# Substitutions in a minibinder against a Corynebacterium Abi-like protein

Target sequence, Abi-like protein from Corynebacterium (possibly one domain of it): MANNAFSDNDPTVDLNSWFSGARMSRYAFHPAVEDLYVWNTRLSKALLEDIQHVEVLLRNRVDSALSPHYGSHWFNNTQIPFDHLARKSIGKAQRRAGGADAVPAPSGKIIAELSFDFWFFLLSSRYQTTVWPKLQATLIGSPPPSLAAFRGEVELIYRLRNRCAHHEPLVQASRPAEDSYLDRRQLALDRTARWICPAAADWILSHSRIAGLRELRPGNP

Starting binder sequence: MTDAEREFLEALRRVPPTPEAQGAAQQALADRRFAETGDEDQAERDNRAMGRVLYRVLEELRR

A model of the two together, with the target as the first chain:
Amino acid sequence: MANNAFSDNDPTVDLNSWFSGARMSRYAFHPAVEDLYVWNTRLSKALLEDIQHVEVLLRNRVDSALSPHYGSHWFNNTQIPFDHLARKSIGKAQRRAGGADAVPAPSGKIIAELSFDFWFFLLSSRYQTTVWPKLQATLIGSPPPSLAAFRGEVELIYRLRNRCAHHEPLVQASRPAEDSYLDRRQLALDRTARWICPAAADWILSHSRIAGLRELRPGNP
Amino acid sequence: MTDAEREFLEALRRVPPTPEAQGAAQQALADRRFAETGDEDQAERDNRAMGRVLYRVLEELRR
């Protein structure tokens, strides 16, 4: 009979019971399962910190790019062809911000209620003539990025956020595959932030926990 | 069953049923498959597939 092969030496620690054998099997390739699980958890949260900064940068850049052309409440402007899901999100955000029909909430409160989903989906081809040109004009680069390039980087960030938020493990049995995945996502975070504001990108890097945590990965000589 | 699952089950037949040997087999197979494809989405699917195999092996040992 296998001795709960994935528990450590402490008889009171029972990760399989607490977090299920199915979840813990994702760490079972490693001799120090508890250490890897804790590290993965910390790394996942560190990624969410940097993702939050980039999301706020994106949100504020879109707002500042659109407001001069469509008004402060641009999400109500019918010149932008919002699809059904976007309109549903906007309606929900307006209700959460507490405005009434006669006295709508401040645009900043409504914008703060829109999730990353909304900001990412706004980069689709549906808005390529109404949103993208205004946003692109604010981005840093020689030349500034194409819609496809910018959306591609934001998509990696969006998918990473969902993985972290859903508690999907980042670790892989192949260390090269794990490193490639993380390197590419850190590049996407930096590239996106840098297209918006290089000073903000530098600030995010200076406060980021990601590189330091990656150096502490269990089993890395 | 996926190709990754089949390959991992075959690899496990060739090693002692210990956590160290099973983990090393998983790492070696995962490295080889990623080296062959360079495909991050496939590597992710492989990682999930091998985790399912280990879970089933552990559940069978408990019975």

Every structure and outcome described here was computed, so all statements about binding are predictions rather than measurements.

## Design 1

Gly23Ser in binder helix 2 and Leu58Trp in helix 3 together scored far below the starting design. Gly23 had only grazed target Ala28 and Phe29, whereas serine rested against Phe29 and hydrogen-bonded to its backbone. Tryptophan kept the leucine's contact with target Phe6 and added Ala28. These gains did not explain the drop, although either larger side chain may have crowded the interface. The starting design remained the running best.

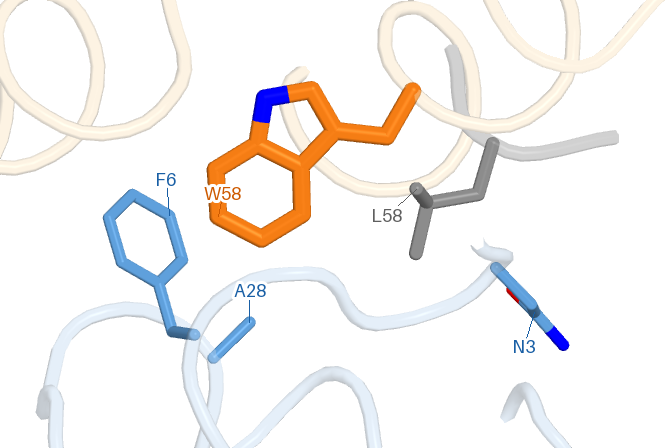
Leu58Trp near target Asn3, Phe6 and Ala28, with the old side chain gray, the new one orange and target residues blue. Each close-up shows one of several predicted models, with close polar atoms joined by dashes; the text counts only contacts that most of the models share.

## Design 2

With Tyr55Glu and Arg62Tyr, both in helix 3, the binder ranked lower than the running best. Tyr55 had lain across target Gly21, Ala22 and Ser25, small residues that leave room for a flat ring. Glutamate hydrogen-bonded to the Ala22 backbone but no longer covered Gly21. Position 62 lost a marginal contact, and binder Glu44 gained a salt bridge to target Arg26. Losing the ring at 55 was the likelier cost, and neither substitution was kept.

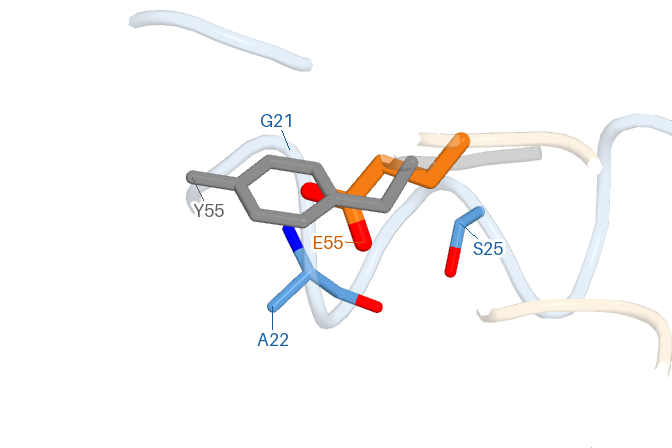
Tyr55Glu beside target Gly21, Ala22 and Ser25.

## Design 3

Gly23Pro, Phe34Arg and Leu58Lys yielded a design that ranked far lower than the running best and was discarded. No reliable binding arrangement was predicted, so the new contacts were unknown. Proline can disrupt a helix, and the other substitutions put charges in place of nonpolar contacts: binder Phe34 with target Pro176, Ala177 and Ser180, and binder Leu58 with target Phe6. Any of the three could have been responsible.

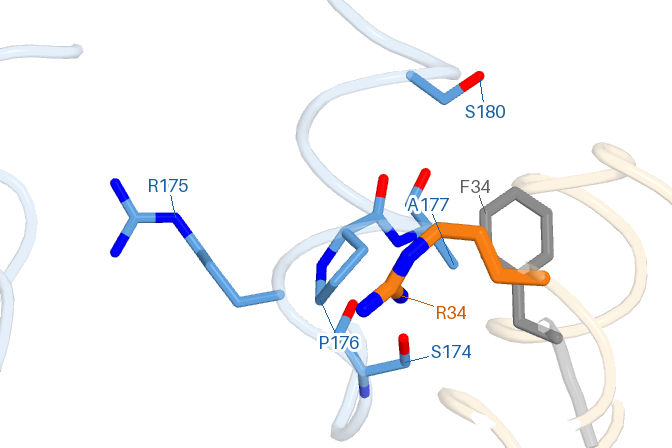
Phe34Arg, with the variant laid onto the earlier design's pose, near target Ser174, Arg175, Pro176, Ala177 and Ser180.

## Design 4

Combining Gln26Met in helix 2 with Met50Leu and Tyr55Phe in helix 3 gave a design that scored above the running best. Met50 had made no lasting target contact, but leucine settled against target Phe29, as did binder Leu54. Phe55 covered target Gly21, Ala22 and Ser25 as tyrosine had, suggesting that the hydroxyl was dispensable. Met26 touched target Phe29 and Ala173 more lightly than glutamine had. A more hydrophobic surround for Phe29 may have helped, although no substitution was tested alone. All three were carried forward in the new running best.

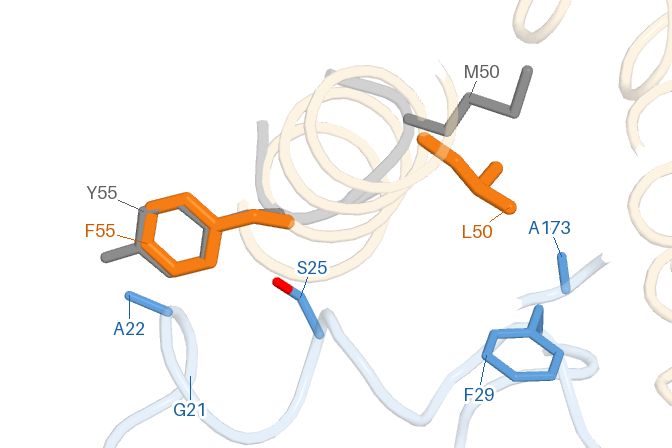
Tyr55Phe and Met50Leu with target Gly21, Ala22, Ser25, Phe29 and Ala173.

## Design 5

Arg48His and Leu61His, both in helix 3, left the ranking essentially unchanged. Arg48 had formed a salt bridge with target Glu168 while sitting near the like charge of target Arg26. Histidine gave up the bridge and hydrogen-bonded to Arg26, so a lost attraction may have been offset by relieved repulsion. His61 dropped the leucine's contact with target Asn4. Elsewhere, binder Asp31 gained a hydrogen bond to the target Arg175 backbone, and binder Asn47 traded its bond to target Val171 for one to Gln172. The running best stayed as it was.

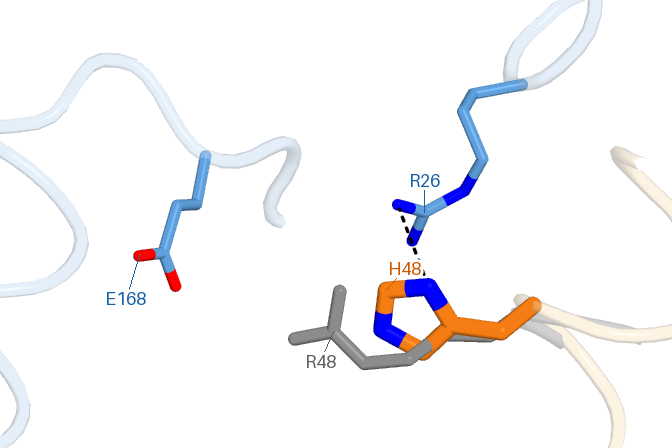
Arg48His with target Arg26 and Glu168.

## Design 6

The design carrying Pro19Leu, Glu44Leu and Leu58Phe scored about level with the running best and was not adopted. Leu19, in helix 2, met target Ala5 as proline had. In helix 3, Leu44 exchanged a salt bridge to target Arg163 for packing against Tyr181, and Phe58 extended the contact with target Phe6 to Ala5 and Ala28. The salt bridge thus appeared replaceable, unless the added nonpolar contacts had masked its loss.

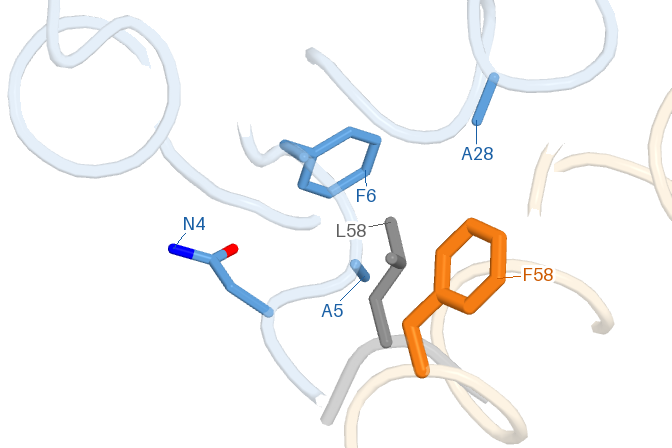
Leu58Phe near target Asn4, Ala5, Phe6 and Ala28.

## Design 7

Asp31Tyr in helix 2 and Leu61Val in helix 3 moved the design neither clearly above nor below the running best. Asp31 had hydrogen-bonded to target Ser174, whereas tyrosine leaned on Pro176, a possibly even exchange of polar for nonpolar contact. Binder Leu50 also reached target Ala173. Val61 lost touch with target Asn4, again with no evident penalty. Neither substitution was retained.

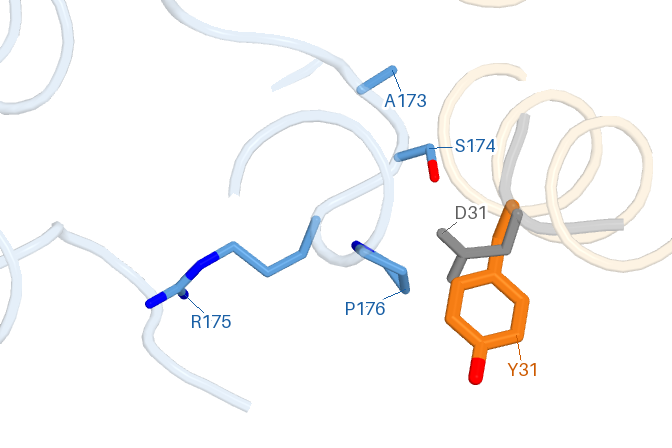
Asp31Tyr beside target Ala173, Ser174, Arg175 and Pro176.

## Design 8

Asp31Ala, Asn47Glu and Leu58Ala together ranked about the same as the running best, which was kept. Ala31 also traded target Ser174 for Pro176. In helix 3, Asn47 had hydrogen-bonded to the backbone of target Val171 and Ala173, and glutamate held the same loop through Ala173 and Ser174. Binder Phe34 gained target Ser180, while binder Leu50 lost Phe29. Ala58 made no persistent contact, suggesting that packing against target Phe6 from this position mattered little.

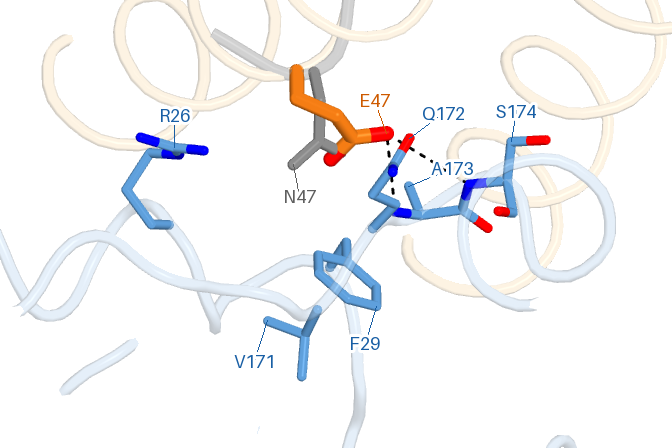
Asn47Glu among target Arg26, Phe29, Val171, Gln172, Ala173 and Ser174.

## Design 9

After Pro17Ala and Ala43Glu, the binder scored far below the running best, and both substitutions were dropped. The complex could not be modelled with confidence. Pro17, in a binder loop, had made no stable target contact but may have stiffened the turn before helix 2. Ala43, in helix 3, had sat just within reach of target Gln172 and Ala177, where a longer, charged side chain might not fit. The earlier contacts could not distinguish these explanations.

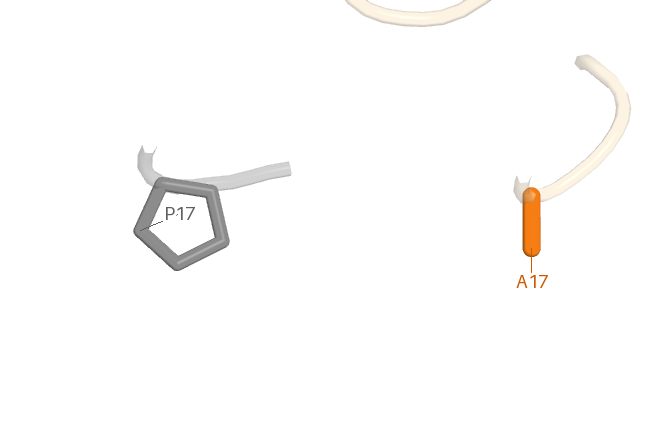
Pro17Ala, with the variant laid onto the earlier design's pose and no target residue close enough to be drawn.

## Design 10

The helix 2 pair Ala30Gln and Phe34Tyr ranked far lower than the running best, gave no dependable model of the complex and was set aside. Ala30 had fitted against target Ala173 and Ser174, probably with little room for glutamine. Phe34 had rested on target Pro176 and Ala177, where an added hydroxyl might have been buried without a partner. Either change could have unseated the helix.

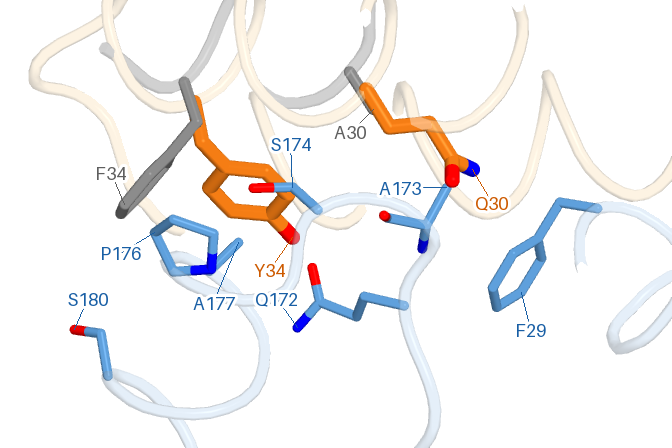
Phe34Tyr and Ala30Gln, laid onto the earlier design's pose, with target Phe29, Gln172, Ala173, Ser174, Pro176, Ala177 and Ser180.

## Design 11

Thr18Gln, Phe34Leu and Phe55Ile produced a design that scored far below the running best and was not kept. Its placement on the target was uncertain. Thr18, in a binder loop, had only brushed target Ala5. The other substitutions removed the rings lying on target Pro176 and Ala177 and on target Gly21, Ala22 and Ser25. Both replacements were hydrophobic, suggesting that one or both sites also needed a flat shape.

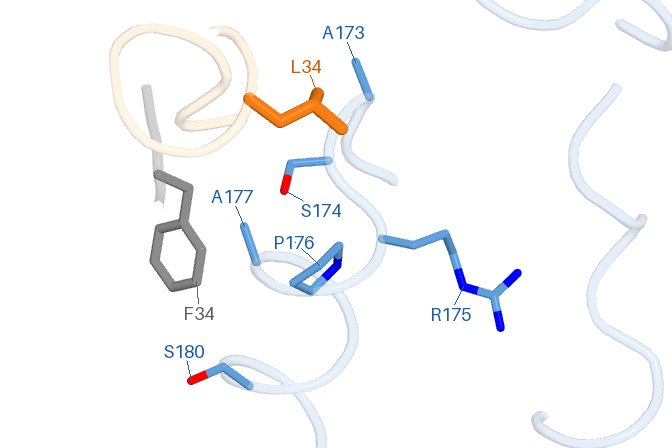
Phe34Leu, laid onto the earlier design's pose, near target Ala173, Ser174, Arg175, Pro176, Ala177 and Ser180.

## Design 12

With Leu54Thr, Phe55Trp and Arg62Asn in helix 3, the design ranked lower, leaving the running best in place. Leu54 had touched target Phe6, Ala28 and Phe29, whereas the smaller, more polar threonine met Ser25 and Phe29. Trp55 retained target Gly21 and Ala22 but lost Ser25, and position 62 made no regular contact before or after. Binder Leu12 and Gln22 reached target Phe29, and binder Asp31 bonded to the target Arg175 backbone. However, binder Gln27 lost its hydrogen bond to the Phe29 backbone and its packing against Phe29 and Ala173, suggesting a less favorable seating of helix 2.

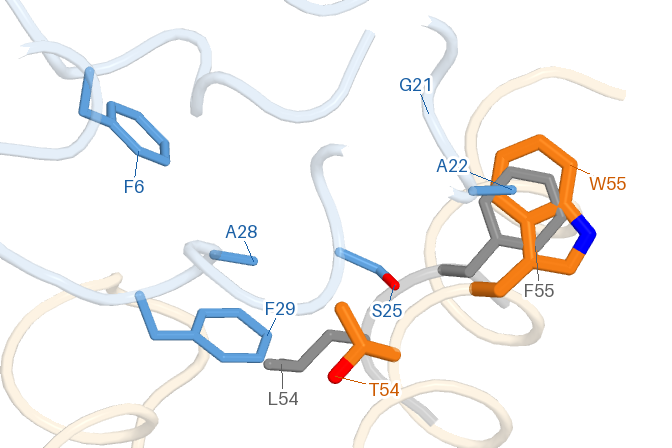
Leu54Thr and Phe55Trp with target Phe6, Gly21, Ala22, Ser25, Ala28 and Phe29.

## Design 13

Leu50Trp with Phe55Ala scored below the running best and was not carried forward. Tryptophan broadened the contact at 50 from target Phe29 alone to include Ser25, Arg26 and Ala173, but binder Leu54 lost Phe29. Ala55 scarcely reached target Ser25 and left Gly21 and Ala22 uncovered. The extra bulk at 50 apparently did not compensate for the missing ring, and may have carried its own cost.

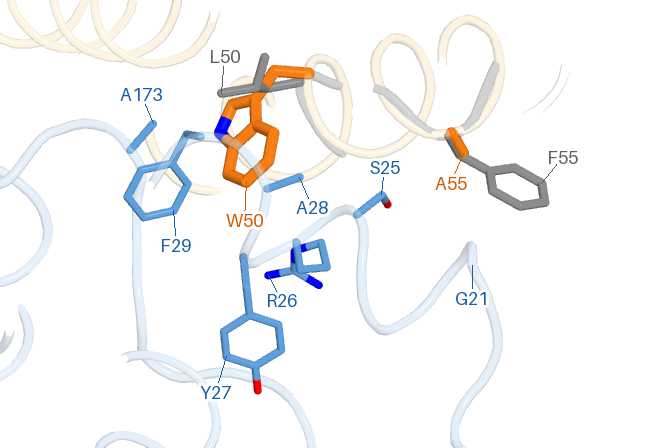
Leu50Trp and Phe55Ala with target Gly21, Ser25, Arg26, Tyr27, Ala28, Phe29 and Ala173.

## Design 14

Gln22Ala and Asp31Thr, both in helix 2, ranked higher and became the running best. Binder Gln22 had only skimmed target Ala5 and Phe6, and its replacement made no steady contact, although alanine may have stabilized the helix. Thr31 exchanged the hydrogen bond to target Ser174 for packing against Pro176. Tyrosine and alanine had done likewise in designs that did not improve, so this contact alone did not explain the gain.

Binder Met26, Phe34 and Glu44 gained contacts with target Ala173, Ser180 and Gln172, respectively, while binder Asn47, Leu50 and Gly51 lost theirs with target Val171, Phe29 and Ser25. The benefit may have come from this resettling and could not be assigned to either substitution.

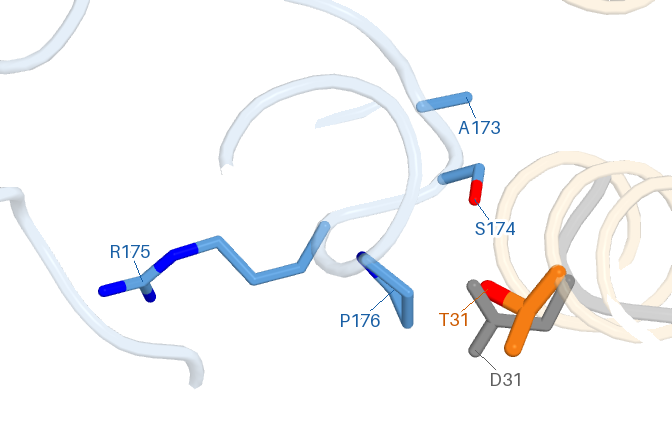
Asp31Thr beside target Ala173, Ser174, Arg175 and Pro176.

## Design 15

Ala24Met, Asn47Leu and Arg48Gln together scored far below the running best and were not retained. In helix 2, Ala24 had lightly touched target Phe29, whereas methionine met Asn220. Leu47 contacted target Arg26, Phe29 and Gln172 but could not keep the asparagine's hydrogen bond to the Ala173 backbone. Gln48 lost both the salt bridge to target Glu168 and the packing against Arg26, which formed a salt bridge with binder Glu44. Because Glu47 and His48 had each been tolerated while keeping polar contacts, losing such contacts at both positions was a plausible cause, though Met24 may have contributed.

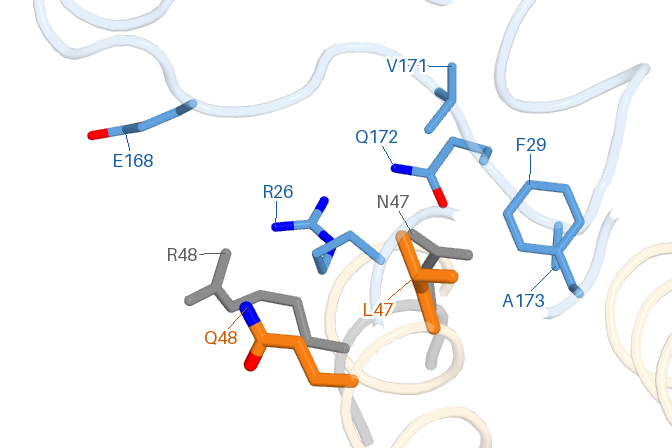
Asn47Leu and Arg48Gln among target Arg26, Phe29, Glu168, Val171, Gln172 and Ala173.

## The final design and what the target favors

Design 14 was the best overall, carrying Gln22Ala, Gln26Met, Asp31Thr, Met50Leu and Tyr55Phe. It ranked far higher than the starting design, and its interface was predicted with confidence.

Final binder sequence: MTDAEREFLEALRRVPPTPEAAGAAMQALATRRFAETGDEDQAERDNRALGRVLFRVLEELRR

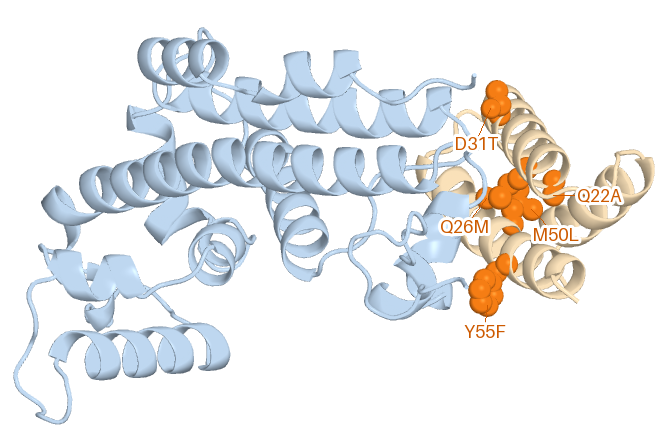
The whole final complex, with the target pale blue, the binder pale orange and side chains that differ from the start as orange spheres.

The predictions favored two phenyl rings on the binder: Phe34 against target Pro176, Ala177 and Ser180, and Phe55 over target Gly21 and Ser25. Between them, nonpolar Met26 and Leu54 packed around target Phe29, while small Ala30 and Thr31 fitted against target Ala173, Ser174 and Pro176. Polar side chains able to bond to the target backbone were favored at 27, for Phe29, and at 47, for Ala173. Binder Glu40, Glu44 and Arg48 paired with target Arg185, Arg163 and Glu168, respectively, although the last two bridges appeared replaceable by other contacts. Binder positions 58 and 61 tolerated several side chains.

Since substitutions were always made in groups, the cautions are inferences. The predictions argued against replacing Phe34, departing from a six-membered aromatic ring at 55, enlarging Gly23, Ala30 or Ala43, or removing the polar contacts at 47 and 48 together. Added bulk and extra contacts did not by themselves improve predicted binding.